# A nanobody against Immunity protein 74

The target, Immunity protein 74 from Bacillota: MKITGGSNYIKFDLENGYVLKANGEMLVGNKFAVYRDSMKFWEAPHQNEEITEAQIIDIIEKVKRNTSNGTVQILFD

The starting nanobody: QVQLVESGGGSVQAGGSLRLSCAASGSISSLLTLAWFRQAPGKGREGVAVIVNGKTTYDAVKGRFTISQDNAKNTLYLQMNSLKPEDTAMYYCAASDQFILLEGPIPADNFQYWGQGTQVTVSS

Co-folded model of the target and the binder:
């Protein structure tokens, strides 16, 4: 999974054709807070599919597996 | 509109050292991902070292190269030690205005700003 982001957004690229863009904010201390209620819709070409709770949980668990000494720590509210 | 210009390349014998510099025209501290890439003849661009949000290095050469940034001088560095003939390549400074988190090497297409490159040649 590839994660990219800026000051107020984050993208979770599952590297299978699915990318989720969510809102959030960069925090002090090399952290990014994800607004979990913004995790709703895939980017094109899957924009008509709503992400499921099971898919949200899977993304969160993949992020936790990838968070050893990361340069940006991802937090879910 | 960030411009990047590399310097410090040249010829050196195996076992030697070089320090590459990358001068930026804009504030380097506002760029969330900074990297050095290299390209040997007939090969694609390979990520060598990466800084994300001022931290973390990707090290393709097992501790022989060290990436660093000096925000006061607006410059990115690559310290290259214990050079080998297989390190011969064109070396590129690259940057993105996004943080990029990926296990393993970050692909070149994630970077928006590139220098012209500086040649490093290591002779046996």
């Amino acid at each position: 999974m590839k994660i990219t982001g800026g000051s107020n957004y984050i993208k979770f690229d599952l590297e299978n054709g699915y990318v989720l863009k969510a809102n959030g904010e960069m925090l002090v201390g090399n952290k990014f807070a994800v607004y979990r209620d913004s995790m709703k819709f895939w980017e094109a070409p899957h924009q008509n599919e709503e992400i499921t709770e099971a898919q949200i949980i899977d993304i969160i668990e993949k992020v936790k597996r990838n968070t050893s000494n990361g340069t940006v720590q991802i937090l879910f509210d | 509109q960030v411009q990047l210009v590399e310097s410090g390349g040249g010829s050196v014998q195996a076992g030697g050292s070089l320090r590459l510099s990358c001068a930026a025209s804009g504030s380097i501290s506002s760029l969330l991902t900074l990297a050095w890439f290299r390209q040997a003849p007939g090969k694609g661009r390979e990520g060598v070292a990466v800084i994300v949000n001022g931290k973390t290095t990707y090290d393709a050469v097992k501790g022989r190269f060290t990436i660093s940034q000096d925000n006061a001088k607006n410059t990115l560095y690559l310290q290259m030690n214990s050079l080998k003939p297989e390190d011969t390549a064109m070396y590129y400074c690259a940057a993105s205005d996004q943080f990029i988190l990926l296990e393993g090497p970050i692909p070149a297409d994630n970077f928006q700003y590139w220098g012209q490159g500086t040649q490093v040649t290591v002779s046996s």

The site spans the target's first strand and adjoining loop (Lys2 to Ile10), the stretch from Met26 to Phe32, and the segment from Asn66 to Ile74. The nanobody meets it with all three CDR loops, and its numbering is sequential along the chain.

All structures and binding effects here are computed, not measured. Each variant is built from and compared with the reference, the leading design at that point. Mutations are always in the nanobody.

## CDR3 and CDR2

Does mutating Phe99 to Lys and Leu101 to Lys gain or lose affinity? It loses a great deal of predicted affinity, and no reliable complex emerges. In the reference, Phe99 nestles among target Thr4, Gly5, Ile10, Met26, Phe32 and Val72, while Leu101 lies against target Ile3, Val72 and Ile74. Burying charges in this largely nonpolar surface is probably costly.

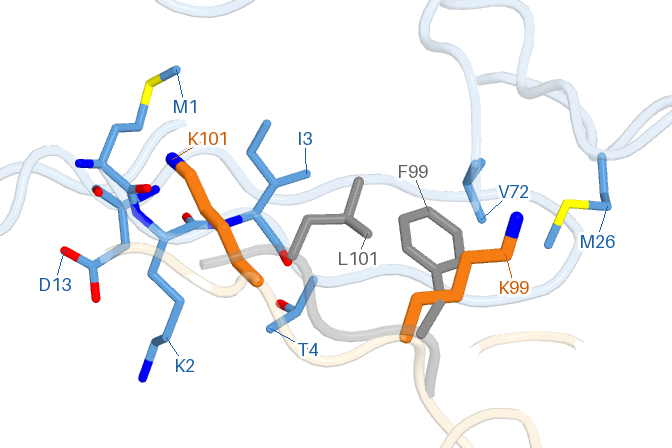
Phe99 to Lys and Leu101 to Lys, laid onto the earlier pose near target Ile3, Met26 and Val72, with old side chains gray, new ones orange and target residues blue. Only one of the repeated predictions is pictured each time, with dashes for its possible hydrogen bonds; some don't hold up in repeat predictions, and the text doesn't count them.

How does Lys55 to Arg with Phe99 to Leu stack up against the reference? Far behind in predicted binding, with no dependable pose. Arginine keeps the charge of Lys55, which rests on target Asn30 and Thr71. Leucine stays hydrophobic but may fill the ring's space poorly.

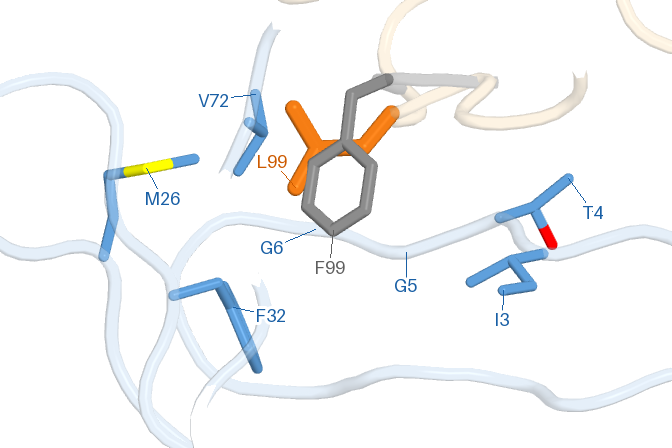
Phe99 to Leu beside target Gly5, Met26, Phe32 and Val72.

Would Val52 to Lys with Phe99 to Thr bind better or worse? Much worse, by prediction, and its placement is uncertain. A long, charged chain replaces the valine touching target Thr71, and small threonine probably leaves the hydrophobic pocket underfilled.

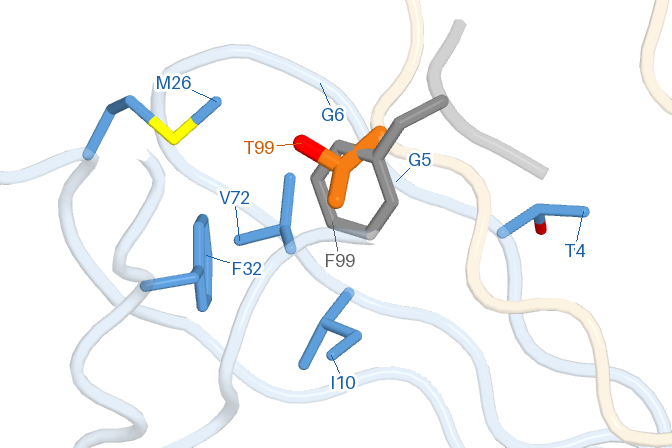
Phe99 to Thr beside target Ile10, Met26 and Phe32.

Is complex formation favoured or disfavoured by Lys55 to His with Phe99 to Leu? Strongly disfavoured in the model, which finds no convincing arrangement. Leu99 fares alike with either substitution at 55, casting suspicion on the missing ring.

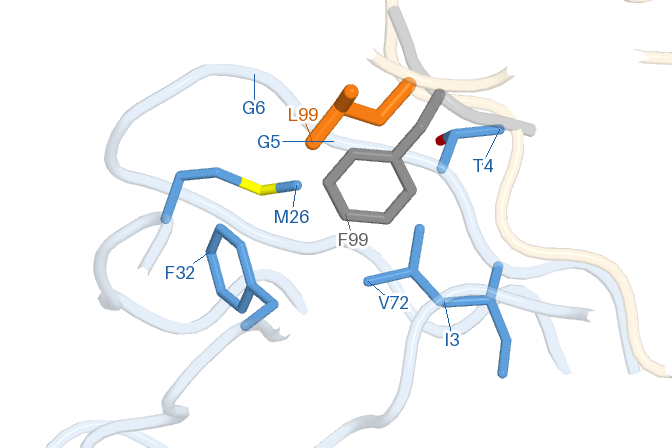
Phe99 to Leu near target Ile3, Gly5, Met26 and Phe32.

## Around the target's first strand

Does Thr56 to Ala with Asn110 to Tyr gain or lose affinity? Neither; predicted affinity is about conserved. Position 56 gives up a faint contact with target Thr71. Asn110 only grazes target Lys2, whereas Tyr110 leans on target Thr4, to which the nanobody's Gln98 gains a hydrogen bond. These changes seem minor or offsetting, and neither is kept.

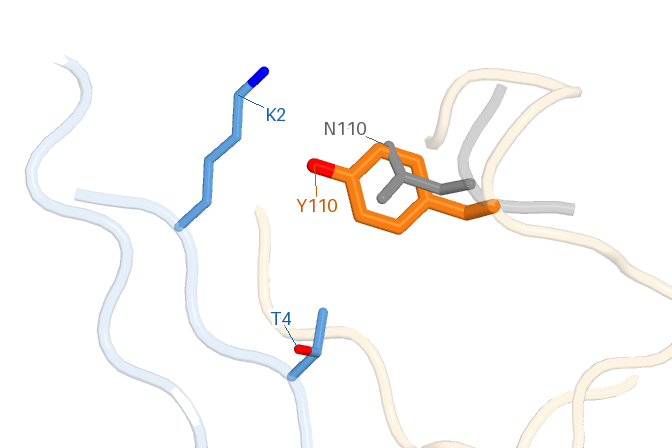
Asn110 to Tyr beside target Lys2 and Thr4.

How does Thr56 to Ile with Phe99 to Asp compare? Its predicted binding falls far behind, and no pose can be trusted. Thr56 is marginal to the interface, so the likelier cause is a carboxylate among the nonpolar side chains that surround Phe99.

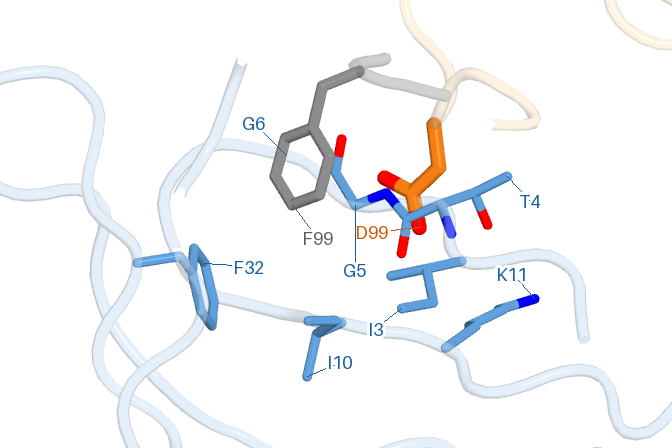
Phe99 to Asp, laid onto the earlier pose near target Gly5, Ile10 and Phe32.

Would Gln98 to Ile with Glu103 to Asp bind better or worse? Worse, the prediction says. Isoleucine cannot make glutamine's hydrogen bond to target Tyr9, and it only brushes that residue and target Gly5. The shorter Asp103 loses touch with target Asn66. The nanobody's Leu32 and Asn53 gain contact with target Met26, while its Val52 and Lys55 leave target Thr71.

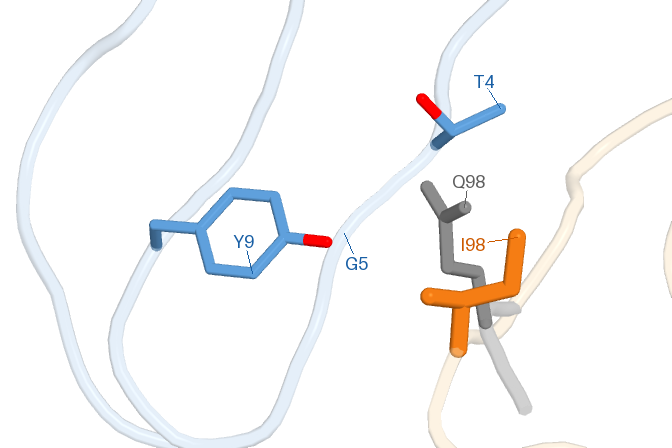
Gln98 to Ile beside target Thr4, Gly5 and Tyr9.

Is the complex favoured by Gln98 to Ala with Ile100 to Thr? It is predicted to be disfavoured. Thr100 preserves the contact with target Thr4, but Ala98 cannot bond to target Tyr9. The nanobody again shifts from target Thr71 toward Met26. The shared loss suggests that position 98 benefits from a hydrogen-bonding tip.

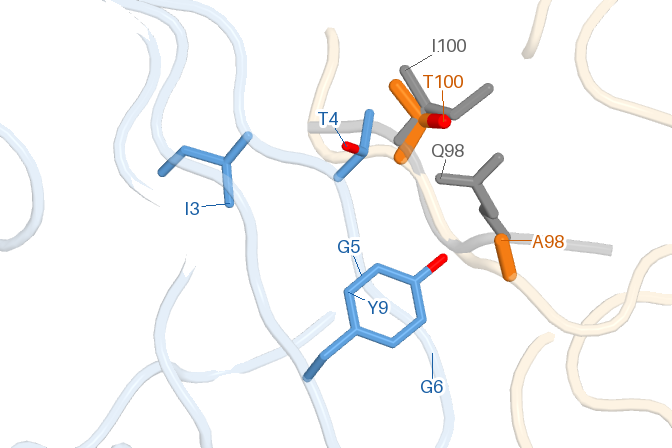
Gln98 to Ala and Ile100 to Thr beside target Thr4, Gly5 and Tyr9.

## Between target Ile3 and Val72

Does Phe99 to Leu with Leu101 to Gln gain or lose affinity? Predicted affinity drops sharply, and the complex is unresolved. The ring goes, and a polar amide replaces the leucine beside target Ile3, Val72 and Ile74. Other Leu99 variants fare as poorly, so glutamine's share is unknown.

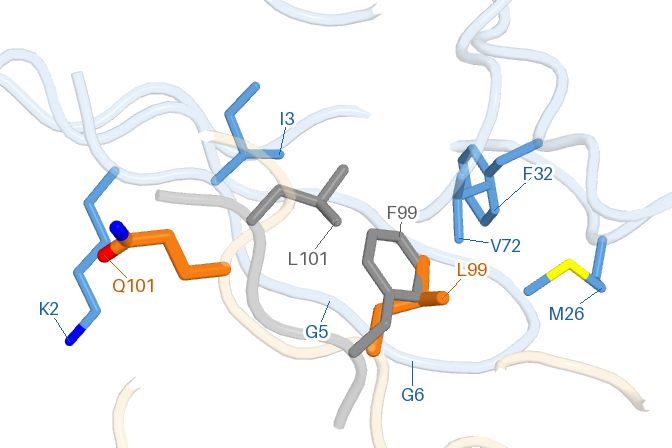
Phe99 to Leu and Leu101 to Gln near target Ile3, Met26, Phe32 and Val72.

Where does Asn53 to Gln with Phe99 to Tyr stand? Far behind in computed binding, without a credible pose. Tyrosine keeps the ring, but its hydroxyl may not fit the pocket. Lengthening Asn53 could also disturb its hydrogen bond to target Asn30 and its contact with target Val72.

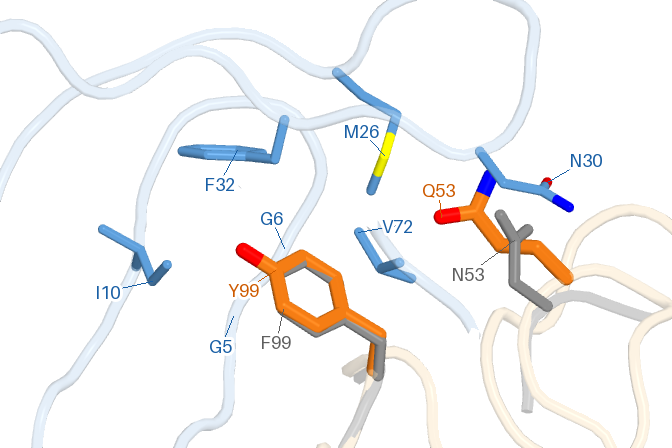
Phe99 to Tyr and Asn53 to Gln near target Met26, Asn30, Phe32 and Val72.

Would Gln98 to Glu with Leu101 to Tyr bind better or worse? Better, by prediction, and it becomes the reference. Glu98 keeps the hydrogen bond to target Tyr9, adds one to target Thr4 and forms a salt bridge with target Lys11. Tyr101 retains leucine's contacts, including backbone pairing with target Ile3, and also bonds to the backbone of target Asn66 and Thr67.

The nanobody's Ile100 and Leu102 trade their contacts with the target's first strand for backbone hydrogen bonds to target Thr71. Either mutation could drive the gain.

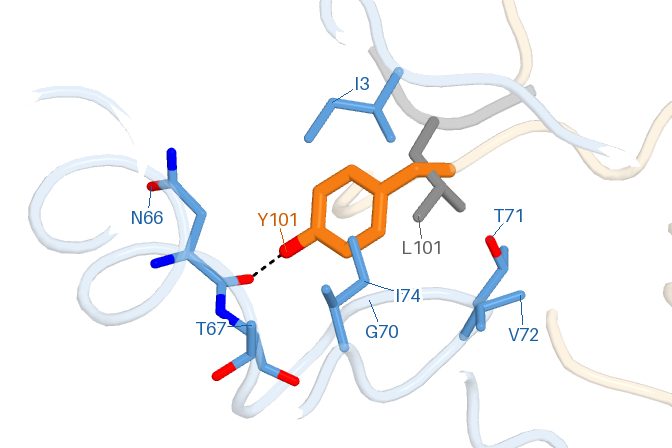
Leu101 to Tyr among target Ile3, Asn66, Thr67, Val72 and Ile74.

## Along target Asn66 to Ile74

Is complex formation favoured by Val52 to Asn with Glu103 to Asp? The model disfavours it. Asn52 hydrogen-bonds to target Thr71, but the backbone bond from position 52 to target Asn30 disappears. Asp103 finds no lasting partner in place of target Asn66, and the nanobody's Tyr101 slips off target Val72. The new bond apparently does not repay these losses.

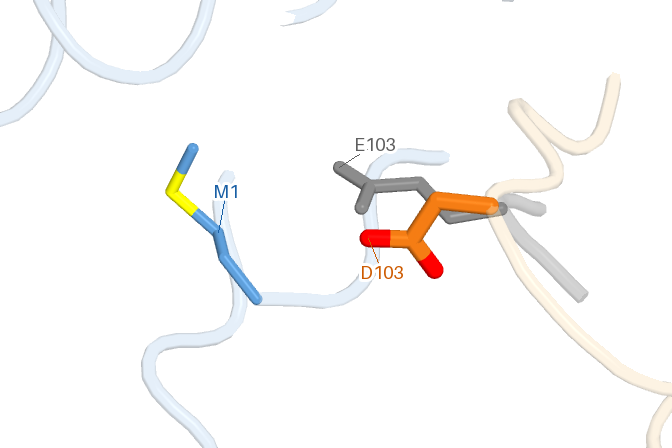
Glu103 to Asp near target Met1, with the earlier nanobody laid onto the new pose.

Does Phe99 to His with Tyr101 to Met gain or lose affinity? It is predicted to lose heavily, with no settled binding mode. Histidine's smaller, more polar ring probably suits the pocket poorly, and methionine lacks the hydroxyl with which tyrosine can bond to the target's backbone.

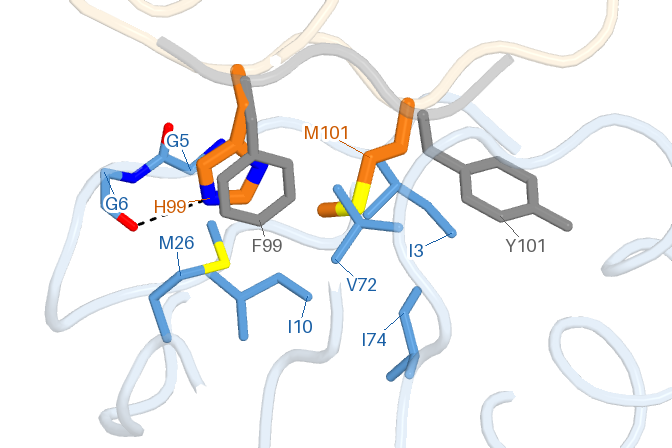
Phe99 to His and Tyr101 to Met near target Ile3, Ile10, Met26 and Val72.

How does Glu103 to Asp with Asn110 to Phe stack up? Ahead in predicted binding, and both mutations carry forward. Asp103 now exchanges contact with target Asn66 for a hydrogen bond to target Thr67, while Phe110, like the asparagine, merely skims target Thr4. The nanobody's Asn53 gains a bond to the backbone of target Leu27, and target Thr4 now meets Ile100 instead of Glu98. Asp103 also appears in variants that fall behind, so its value may depend on context.

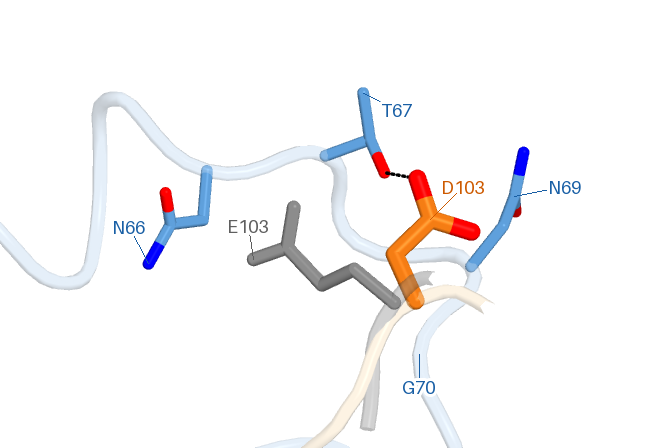
Glu103 to Asp beside target Asn66, Thr67, Asn69 and Gly70.

## CDR1 and the target's loops

Would Leu32 to Asn with Lys55 to Arg bind better or worse? Far worse, the calculation indicates. Leu32 sits against target Gly6, whereas asparagine only grazes that loop. Arg55 keeps contact with target Asn30 but loses Gly29, and the nanobody's Val52 comes away from target Asn30. Looser packing at both loops may be responsible.

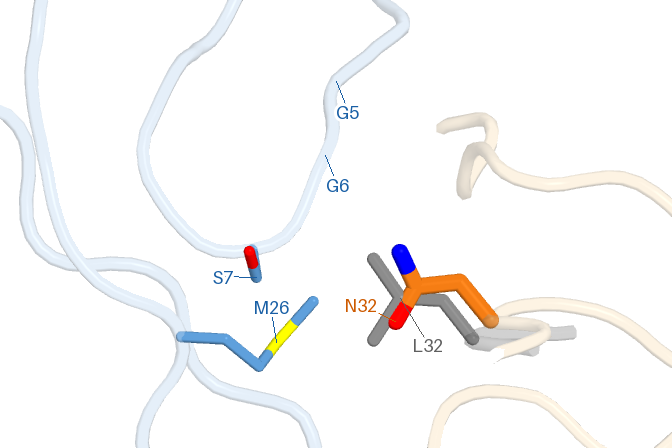
Leu32 to Asn beside target Gly5, Gly6, Ser7 and Met26.

Is the complex favoured by Leu32 to Pro with Ile100 to Val? It is strongly disfavoured in the prediction, leaving no reliable pose. Valine only trims the side chain touching target Thr4, while proline removes the leucine at target Gly6 and may distort CDR1. Position 32 seems the likelier cause, though it is not tested alone.

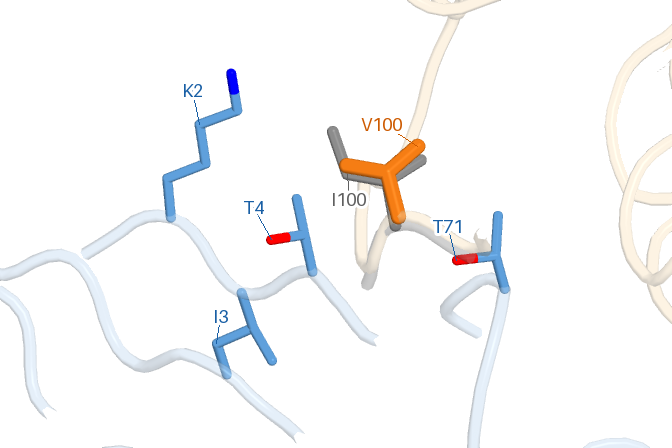
Ile100 to Val near target Lys2, Ile3, Thr4 and Thr71.

Does Thr57 to Tyr with Phe99 to Thr gain or lose affinity? Predicted affinity falls steeply, and the docking is uncertain. Tyrosine adds bulk where Thr57 meets target Asn30 and Thr71, but the underfilled pocket at position 99 could explain the result by itself.

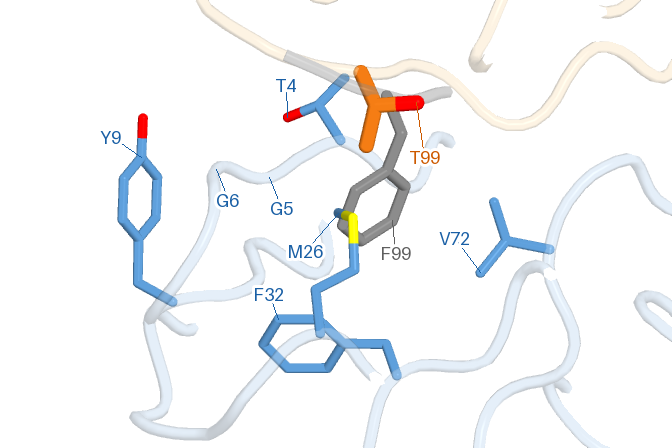
Phe99 to Thr near target Gly5, Met26, Phe32 and Val72.

How does Thr57 to Val with Tyr101 to Ser compare? It comes out ahead in predicted binding and becomes the reference. Valine, similar in shape to threonine, keeps the contacts with target Asn30 and Thr71. Ser101 gives up tyrosine's reach to target Asn66 and Thr67, yet still pairs with target Ile3, touches target Ile74 and now hydrogen-bonds to the backbone of target Val72. That short link may help, though the credit cannot be divided between the mutations.

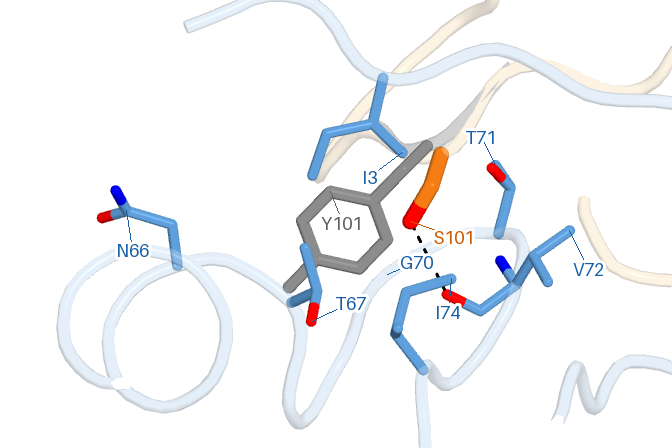
Tyr101 to Ser among target Ile3, Thr67, Val72 and Ile74.

## What the target asks of a binder

The best design overall carries Thr57 to Val, Gln98 to Glu, Leu101 to Ser, Glu103 to Asp and Asn110 to Phe. Its modelled interface is confident, and its predicted binding far surpasses the start.

Its sequence: QVQLVESGGGSVQAGGSLRLSCAASGSISSLLTLAWFRQAPGKGREGVAVIVNGKTVYDAVKGRFTISQDNAKNTLYLQMNSLKPEDTAMYYCAASDEFISLDGPIPADFFQYWGQGTQVTVSS

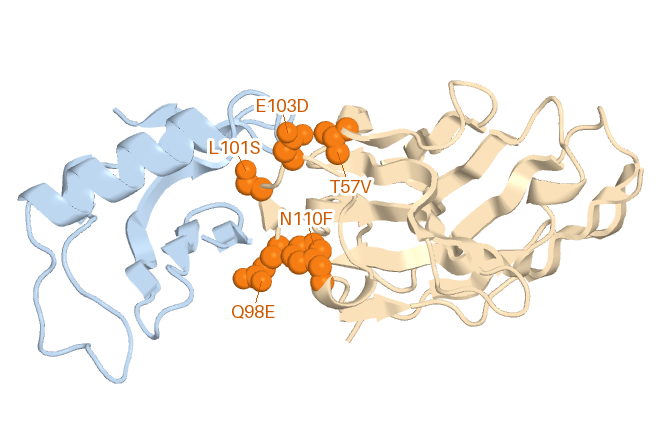
The final complex, with the target pale blue, the nanobody pale orange and side chains that differ from the start as orange spheres.

The predictions favour Phe99 in the pocket lined by target Ile10, Met26, Phe32 and Val72. Every variant replacing it falls far behind, whether the substitute is charged, polar, aliphatic or aromatic, although each carries a second mutation. Around it, the CDR3 backbone hydrogen-bonds to target Ile3 and Gly5 on one side and Thr71 on the other.

On the nanobody, position 98 does best with a polar side chain that reaches target Tyr9. Position 101 accommodates leucine, tyrosine or serine, all preserving the backbone pairing, and the leading designs add a hydrogen bond there to the target's backbone. The models also favour hydrophobic Leu32 against target Gly6, with Val52, Asn53, Lys55 and Val57 covering the target's loops around Asn30 and Thr71. Asp103 and Phe110 make no firm contact in the final model, so their roles remain uncertain.

The predictions argue against replacing Phe99, putting a nonpolar residue at 98, or exchanging Leu32 for asparagine or proline.